Q: Which surface of the target does this binder cover? The target is a subtilisin inhibitor domain-containing protein from Streptomycetaceae, and the binder is a minibinder of 90 residues folded into three helices.
Target sequence: MRWIRRATRPRWSDRFGRGGPAGGSSVRVISLRIRAALSAVALALLTATPARATPFPDSHLTLRVIAAETGEPIGAAELLCHPADGSHPQARAACDALDLAGGNFDQLKARTGVLCNDLYAPVAATADGSWAGMAVHWRQTFANSCGLHTRTDPVFRF
Starting binder sequence: SLLMAVQLKILDKLGDIFDSRAEEILSAESREEVEEILDEIQNEGMKMFSEVVNPEDFSKEQLYALSKTLVQGYQAAVAAVWERLDELNQ

Predicted starting complex, target first:
């Protein structure tokens, strides 16, 4: 399987240093553009009004676990967040875990004090959809289900 | 408010992270190289978030608002990066 970022390689960069200014002024311009964008987000925070307090989820993830060597499905769940909903049996807890990780599955907090056996029965976990408006296409393989759950609980506990 | 103060701090520190990588972004030789740098910035931002945000200070709803501010700031800054890189490639 592949990572989230699959792209055709455009040849834009080999003229980058030749076709445009380089050095201090280019750095200053891109930094000003970035700060302007961040200031616009900050301004939106200051001007936010409760015009639309809707209960519609802003996140929808399809979560899957498969046997990594055979591809056979082990489990799947639909997870909605903000508010928590879907077929996930612990939807609120899963959404809370993702909130603490900033929506990054690689930053989910591993549980401590869990002892797993060393049996090799690899599983792959995938997440596809959106979280807070950000596209998510994530996949990782674990040596066994205990390793998966230790690293991702309760997000893949279904 | 404490929530707003921390939201603004998140955005400011995120800007510092992007600024620290600006020369690297401009020196990149491919789209994939820029994407790798932006992924590193995302991870640095999430690490910064865990240092700035004490979860005991906030409700669950406020913690989500804080994480959403990080995501919105990151996405806005990334869009600005690509817009500028596209301009330079003209």
């Amino acid at each position: 399987m592949r990572w989230i970022r699959r792209a055709t390689r455009p040849r834009w960069s080999d003229r980058f240093g030749r076709g445009g200014p380089a050095g201090g002024s280019s750095v200053r311009v891109i930094s000003l553009r970035i700060r302007a964008a961040l200031s616009a987000v900050a301004l939106a925070l200051l001007t936010a009004t409760p015009a639309r307090a809707t209960p519609f989820p802003d996140s929808h993830l399809t979560l899957r676990v498969i046997a990594a060597e055979t591809g056979e499905p082990i489990g799947a769940a639909e997870l909605l967040c903000h508010p928590a909903d879907g077929s996930h049996p612990q939807a609120r807890a899963a959404c809370d875990a993702l909130d603490l990780a900033g929506g990054n599955f690689d930053q989910l907090k591993a549980r401590t004090g869990v002892l797993c056996n060393d049996l090799y029965a690899p599983v792959a976990a995938t997440a596809d959809g959106s979280w807070a408006g950000m596209a998510v296409h994530w996949r990782q393989t674990f040596a066994n289900s205990c390793g998966l759950h230790t690293r991702t609980d309760p997000v893949f506990r279904f | 408010s404490l929530l707003m103060a921390v939201q603004l701090k998140i955005l400011d520190k995120l800007g510092d992270i992007f600024d620290s990588r600006a020369e690297e972004i401009l020196s990149a030789e491919s789209r994939e190289e820029v994407e790798e740098i932006l992924d590193e910035i995302q991870n640095e931002g999430m690490k910064m978030f865990s240092e700035v945000v004490n979860p005991e200070d906030f409700s669950k709803e406020q913690l989500y608002a804080l994480s959403k501010t990080l995501v919105q700031g990151y996405q806005a800054a990334v869009a600005a990066v690509w817009e500028r890189l596209d301009e330079l490639n003209q």

A: It lies mainly along the target's long helix, from S26 to L46. That helix offers a nonpolar strip (V27, I30, I34, V41, A42, L45) edged by two basic residues, R33 and R35. The binder also reaches W12 near the target's start, the acidic pair D96 and D99 beside L100, and the loops around N104 and M134. Binder helix 1 runs along the long helix, helix 2 faces W12 and N104, and helix 3 touches several of these patches. No laboratory binding data enter this discussion: structures and outcomes alike are computed.

Q: The first trial makes two substitutions, D39→N on helix 2 and Q75→N on helix 3. What do they do?

A: Predicted affinity stays level, so the parent sequence is unchanged. Binder residue 39 has no steady target contact as either aspartate or asparagine. At 75, glutamine only grazes G133 and M134, and the shorter asparagine grazes G133 alone. With so little contact at either position, there is probably little to lose.

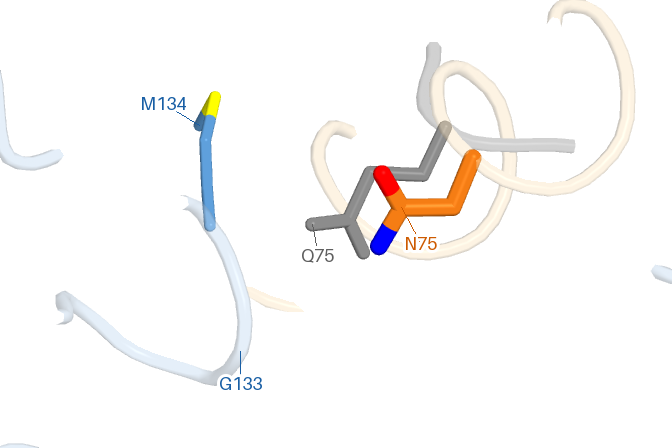
Close-up of the binder substitution Q75→N, with the old side chain gray, the new one orange and target residues G133 and M134 blue. Each close-up shows one of several predicted models, with close polar atoms joined by dashes; the text follows the consensus of the predictions, so the two can differ.

Q: Next come L8→F on helix 1 and R31→I at the start of helix 2. Does more nonpolar surface help?

A: The pair is predicted to be harmless but no improvement, and neither substitution is kept. L8 rests on the target's A42, and phenylalanine extends that contact to L45 and L46. R31 lies against W12, while isoleucine touches R9, W12 and S13. Both newcomers suit their nonpolar neighbours, yet the added contacts bring no predicted gain, and the model doesn't show why.

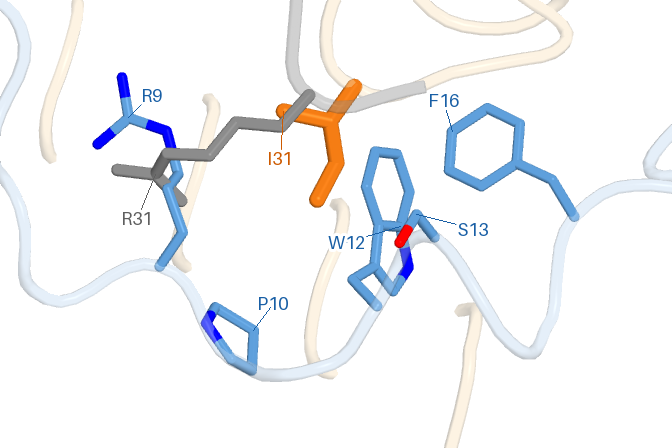
Close-up of the binder substitution R31→I beside target residues R9, P10, W12, S13 and F16.

Q: What about A22→L, a single substitution on helix 1?

A: No change in affinity is expected, and the parent sequence keeps A22. The alanine makes only slight contact with the target's V27, I30 and S31. Leucine fills in against all three and adds I34. That is sound nonpolar chemistry on paper, but the contacts don't explain why it earns nothing.

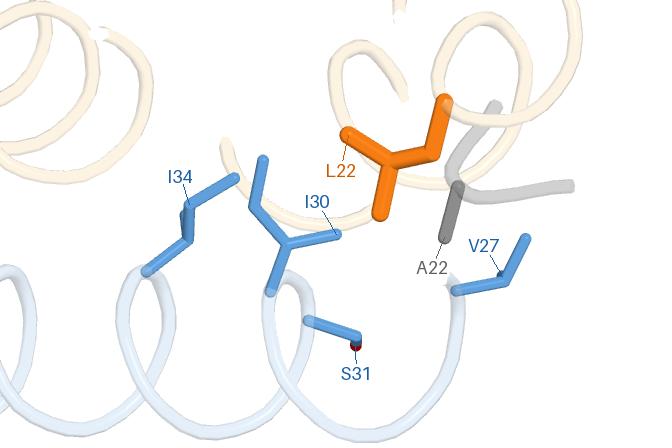
Close-up of the binder substitution A22→L against target residues V27, I30, S31 and I34.

Q: And M4→R on helix 1 plus Q42→M on helix 2?

A: Together they leave predicted affinity where it was, and neither is carried forward. M4 sits on the target's L45 and L46; arginine gives up that packing, and its side chain hydrogen-bonds to the backbone of L45 instead. At 42, glutamine has only a light touch on M134, whereas methionine lies firmly against it. Gains and losses may offset each other, but the pair can't show how much each side contributes.

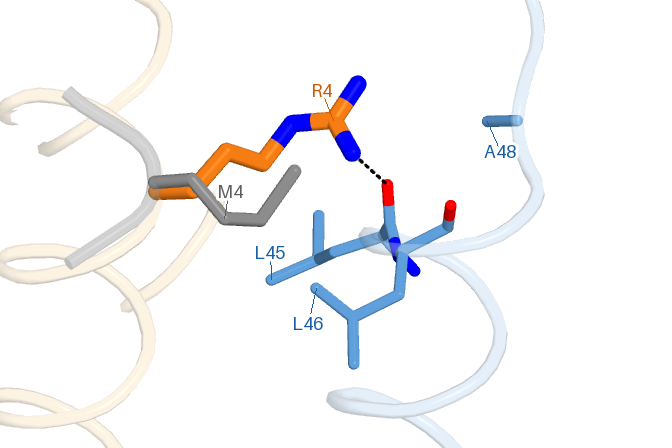
Close-up of the binder substitution M4→R near target residues L45, L46 and A48.

Q: Now K60→T on helix 3, which trades a long basic side chain for a short polar one. What follows?

A: It is predicted to be neutral, so K60 stays. The lysine packs against the target's D96 and forms a salt bridge with it. Threonine keeps some packing on D96 but, having no charge, loses the salt bridge. That loss costs nothing visible in the prediction, which suggests that this salt bridge contributes little overall.

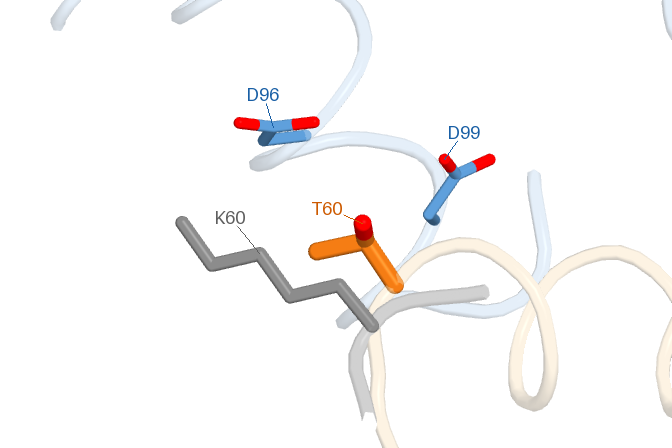
Close-up of the binder substitution K60→T near target residues D96 and D99.

Q: The next trial pairs E29→Q, in the loop between helices 1 and 2, with D39→T on helix 2. Is either position sensitive?

A: Apparently not: predicted affinity is unmoved, and the parent sequence stands. The backbone of E29 hydrogen-bonds to the target's S13, and the modelled glutamine no longer holds that contact. Residue 39 again touches nothing steadily, as aspartate or as threonine. The lost bond may simply be too minor to register.

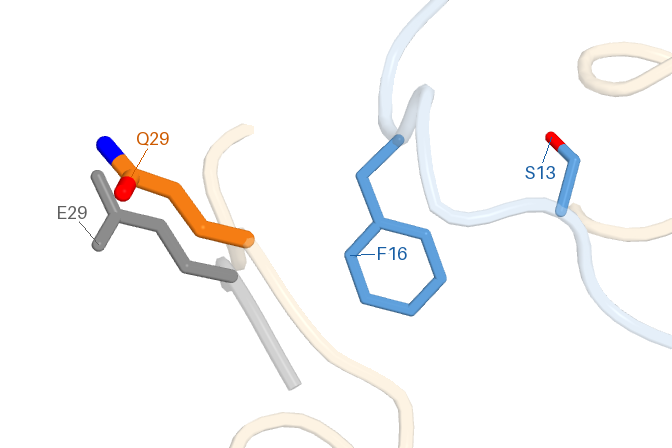
Close-up of the binder substitution E29→Q near target residues S13 and F16.

Q: Then Q7→A and D19→E, both on helix 1. Do a trimmed side chain and a lengthened acid matter?

A: The combination is expected neither to enhance nor to reduce affinity, and it is set aside. Q7 packs on the target's L45, which alanine barely reaches. D19 hydrogen-bonds to S31 and forms a salt bridge with R35; glutamate keeps the salt bridge and packs on both residues. The acid's charge, retained in either form, is probably what matters most to R35.

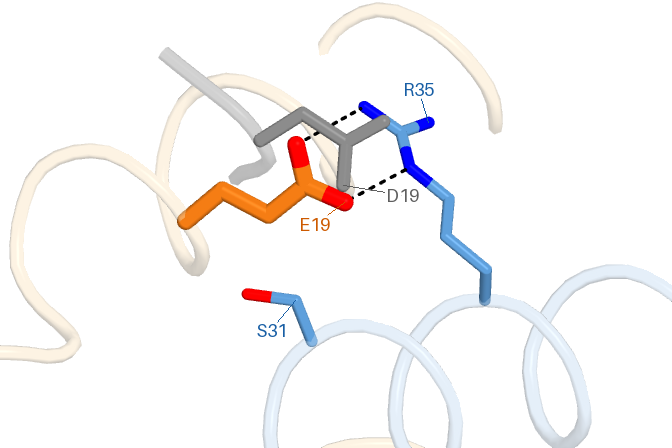
Close-up of the binder substitution D19→E facing target residues S31 and R35.

Q: What if two arginines go in, E23→R on helix 1 and L88→R near the end of helix 3?

A: They are predicted to be harmless, with no gain to carry forward. E23 packs on the target's V27. Arginine does too, and its side chain adds a hydrogen bond to the backbone of A22. L88 only skims P21, while arginine packs on F16. Elsewhere, the salt bridge from the binder's E83 to R33 disappears, which may offset the new contacts.

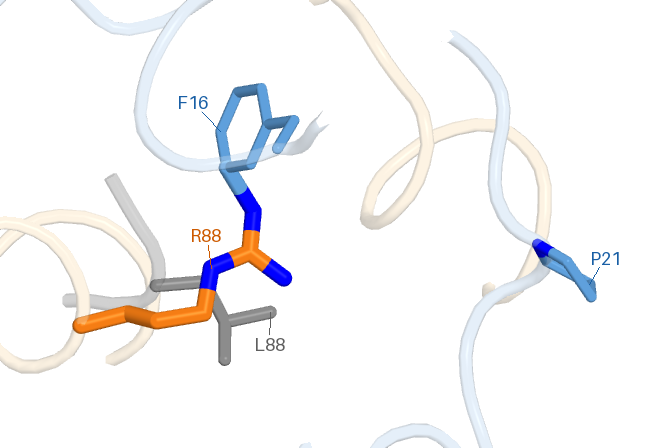
Close-up of the binder substitution L88→R near target residues F16 and P21.

Q: Y64→R and S67→M change two neighbouring positions on helix 3. How does that trial fare?

A: Predicted affinity neither rises nor falls, and the parent sequence keeps both residues. Y64 is a busy contact: it hydrogen-bonds to the target's D58 and packs on D58, H82, D99, W131 and A132. Arginine holds only H82 and D99 but gains a salt bridge with D99. Methionine at 67 packs on G102 and W131, where serine makes only light contact. The new charge pairing and the larger nonpolar side chain may make up for the lost aromatic contacts.

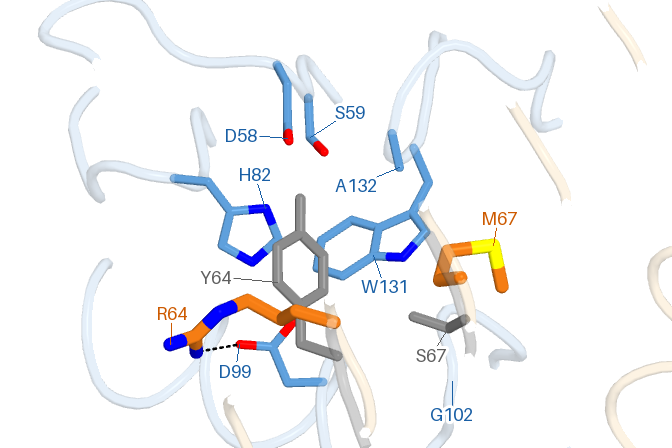
Close-up of the binder substitutions Y64→R and S67→M near target residues D58, S59, H82, D99, G102, W131 and A132.

Q: On helix 2, does M46→R change anything?

A: Little is expected to change, and M46 is retained. Methionine and arginine both pack on the target's N104. Both side chains are long, which probably lets either one cover this polar residue.

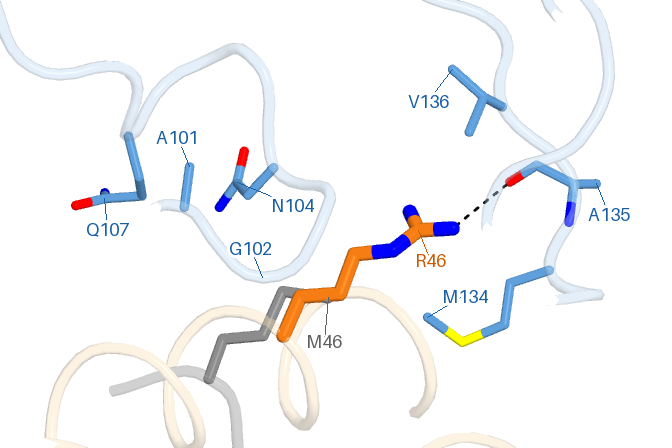
Close-up of the binder substitution M46→R near target residues A101, G102, N104, Q107, M134, A135 and V136.

Q: Position 60 on helix 3 comes up again, this time as K60→L. What does a nonpolar side chain do there?

A: Predicted affinity rises by a large margin, and L60 joins the parent sequence. The lysine's salt bridge with the target's D96 is gone, but leucine still packs on D96 and now reaches L100 as well. Threonine also lost the salt bridge, without reaching L100 and without any gain. The likely benefit is therefore leucine's larger nonpolar surface against L100. Other contacts appear too, including a hydrogen bond from the side chain of Q42 to the backbone of A135.

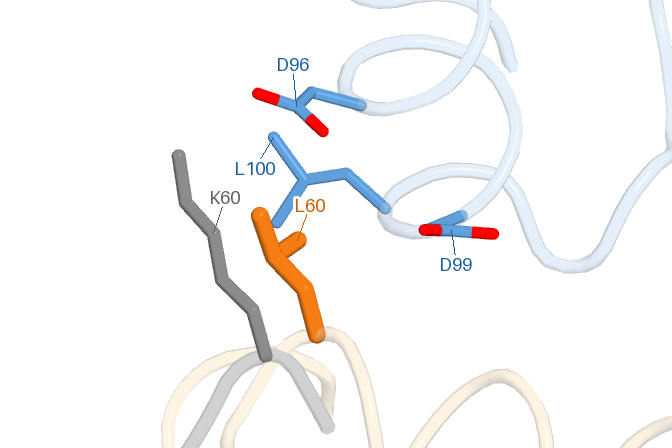
Close-up of the binder substitution K60→L near target residues D96, D99 and L100.

Q: With L60 in place, the next trial joins V71→G and R84→E, both on helix 3. What is the result?

A: The pair is predicted to be helpful, a plain improvement, and both substitutions are carried forward. V71 packs on the target's A132, G133 and M134, and glycine keeps only a faint touch. R84 packs on V29 and I30 but sits close to R33, which has the same charge. Glutamate packs on I30 and R33 and forms a salt bridge with R33. Replacing repulsion with attraction is a reasonable explanation, but the two changes are never separated, so the credit stays shared.

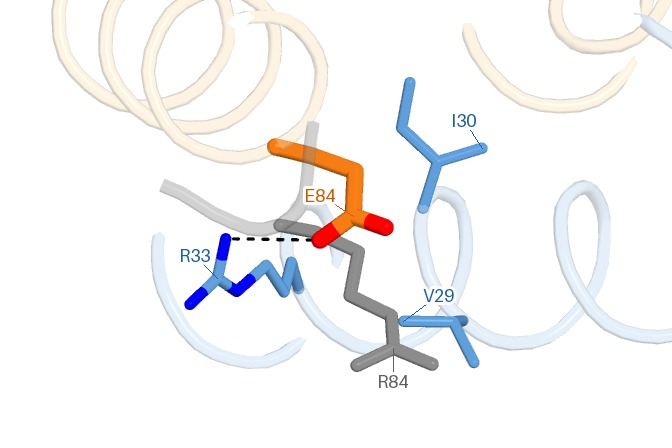
Close-up of the binder substitution R84→E near target residues V29, I30 and R33.

Q: Now Q42→A on helix 2, tested alone in the new parent sequence. Can the side chain be trimmed?

A: The prediction says no: affinity falls, and Q42 stays. In this parent, glutamine packs on the target's M134 and its side chain hydrogen-bonds to the backbone of A135. Alanine barely meets either residue. It is probably too small to cover M134, and its side chain cannot hydrogen-bond.

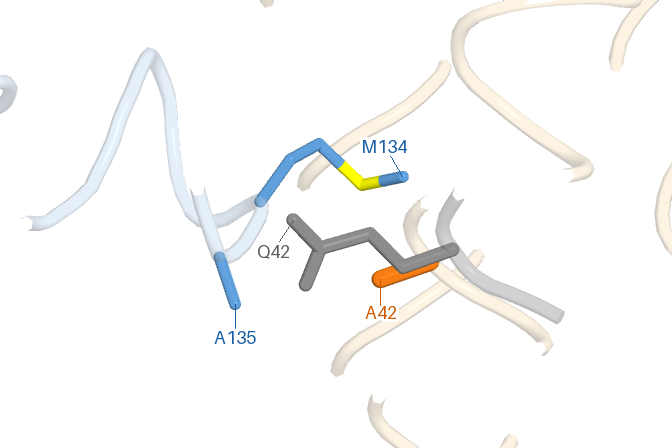
Close-up of the binder substitution Q42→A near target residues M134 and A135.

Q: S50→H on helix 2 and A80→D on helix 3 are tried together. Do they fit?

A: They are predicted to be harmful as a pair, and the parent sequence is kept. Histidine at 50 still packs on the target's Q107, as serine does. A80 packs on R33 and I34, but aspartate makes only weak contact there. A charged side chain may sit poorly beside nonpolar I34, yet without separate tests the blame can't be assigned to either substitution.

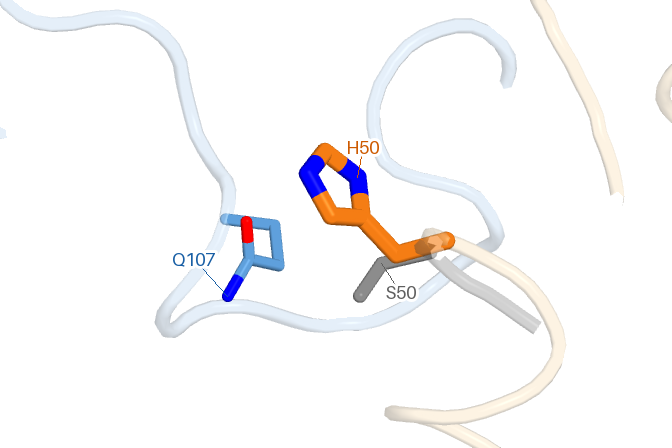
Close-up of the binder substitution S50→H near target residue Q107.

Q: What does K68→R do on helix 3, where one basic residue replaces another?

A: Predicted affinity is essentially unchanged, so K68 remains. The lysine only brushes the target's D58 and A132, while arginine forms a salt bridge with D58. Contacts from the binder's L85 and N89 to W3 are lost in the same model, which may cancel the benefit.

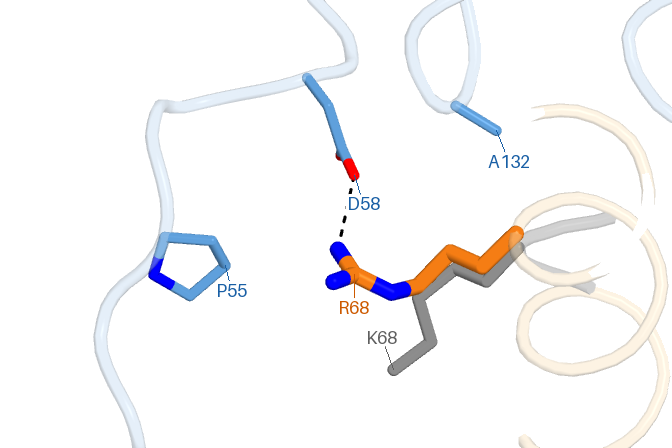
Close-up of the binder substitution K68→R near target residues P55, D58 and A132.

Q: And if K68→R is combined with D19→E on helix 1?

A: Still no shift is expected, and neither is adopted. Glutamate at 19 keeps the salt bridge with the target's R35 and packs on it and S31, though the aspartate's hydrogen bond to S31 goes. Arginine at 68 again pairs with D58. Both substitutions preserve the charge already present, which fits the flat result.

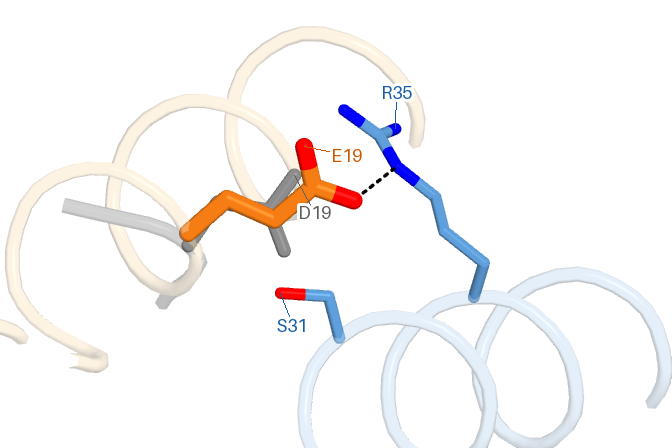
Close-up of the binder substitution D19→E, as modelled alongside K68→R, near target residues S31 and R35.

Q: Does D19→E behave differently on its own?

A: No, it is predicted to be harmless, and the parent sequence keeps D19. The local exchange is the same: the hydrogen bond to the target's S31 gives way to packing on S31 and R35, and the salt bridge with R35 persists. Either acid seems to satisfy this basic residue.

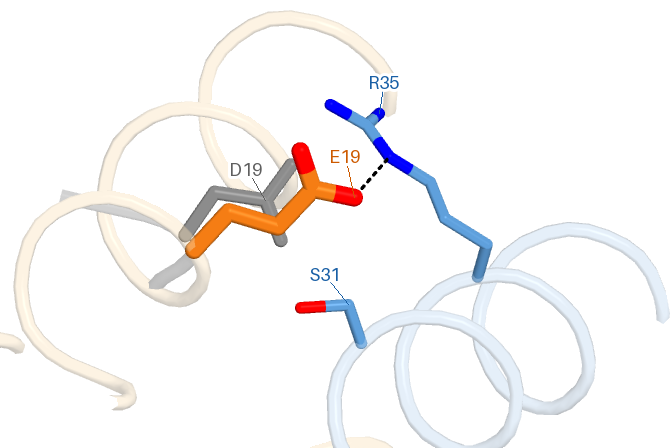
Close-up of the binder substitution D19→E, made alone, near target residues S31 and R35.

Q: D16→Q on helix 1 and E83→S on helix 3 each remove an acid. Is that costly?

A: Not according to the prediction, which puts affinity level with the parent sequence; both acids stay. D16 has a salt bridge with the target's R35, and glutamine barely touches it. E83 has one with R33, and serine replaces it with a hydrogen bond. Other binder acids still face these arginines, D12 and D19 at R35 and E84 and E87 at R33, which may soften the loss.

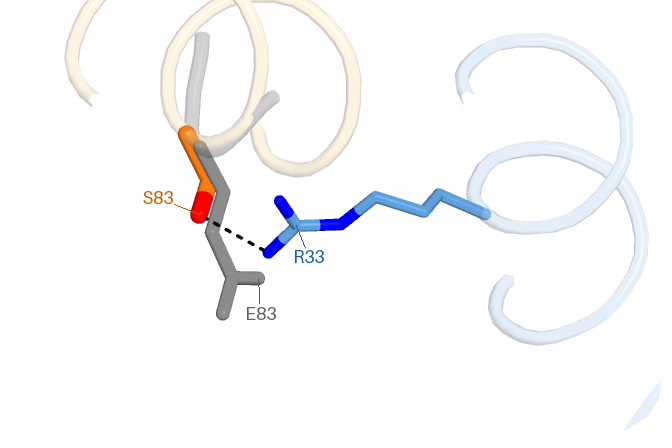
Close-up of the binder substitution E83→S near target residue R33.

Q: Which sequence is the overall best?

A: It is the parent sequence carrying K60→L, V71→G and R84→E, with predicted affinity far above that of the starting design.
Final binder sequence: SLLMAVQLKILDKLGDIFDSRAEEILSAESREEVEEILDEIQNEGMKMFSEVVNPEDFSLEQLYALSKTLGQGYQAAVAAVWEELDELNQ

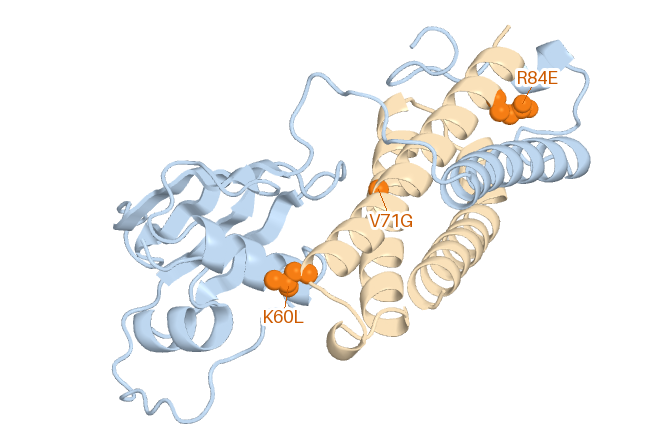
The whole final complex, with the target pale blue, the binder pale orange and the side chains that differ from the start shown as orange spheres.

Q: What, then, does this target want from a binder?

A: The predictions most clearly favor a sizeable nonpolar side chain at binder position 60, where leucine meets the target's L100. Threonine does no better there than lysine with its salt bridge to D96. At 42, they favor a side chain long enough to cover M134, ideally one that can also bond to the backbone of A135. Glutamine does both, methionine is tolerated alongside M4→R in the earlier parent, and alanine is best avoided.

Along the long helix, nonpolar residues at 8, 11, 18, 26 and 81 suit the strip from V27 to L45, though enlarging positions 8 or 22 brings no predicted gain. Acids at 12, 16, 19, 83, 84 and 87 suit R33 and R35. Either acid serves at 19, and 16 and 83 can lose theirs together without predicted cost. Glutamate at 84 looks better than arginine beside R33, but that rests on a trial shared with V71→G.

Position 68 accepts either basic residue near D58, and 64 tolerates arginine when 67 becomes methionine. The pairing of S50→H with A80→D is best avoided, though which of the two does the harm remains open. The broader lesson is that extra contacts alone do not reliably raise predicted affinity.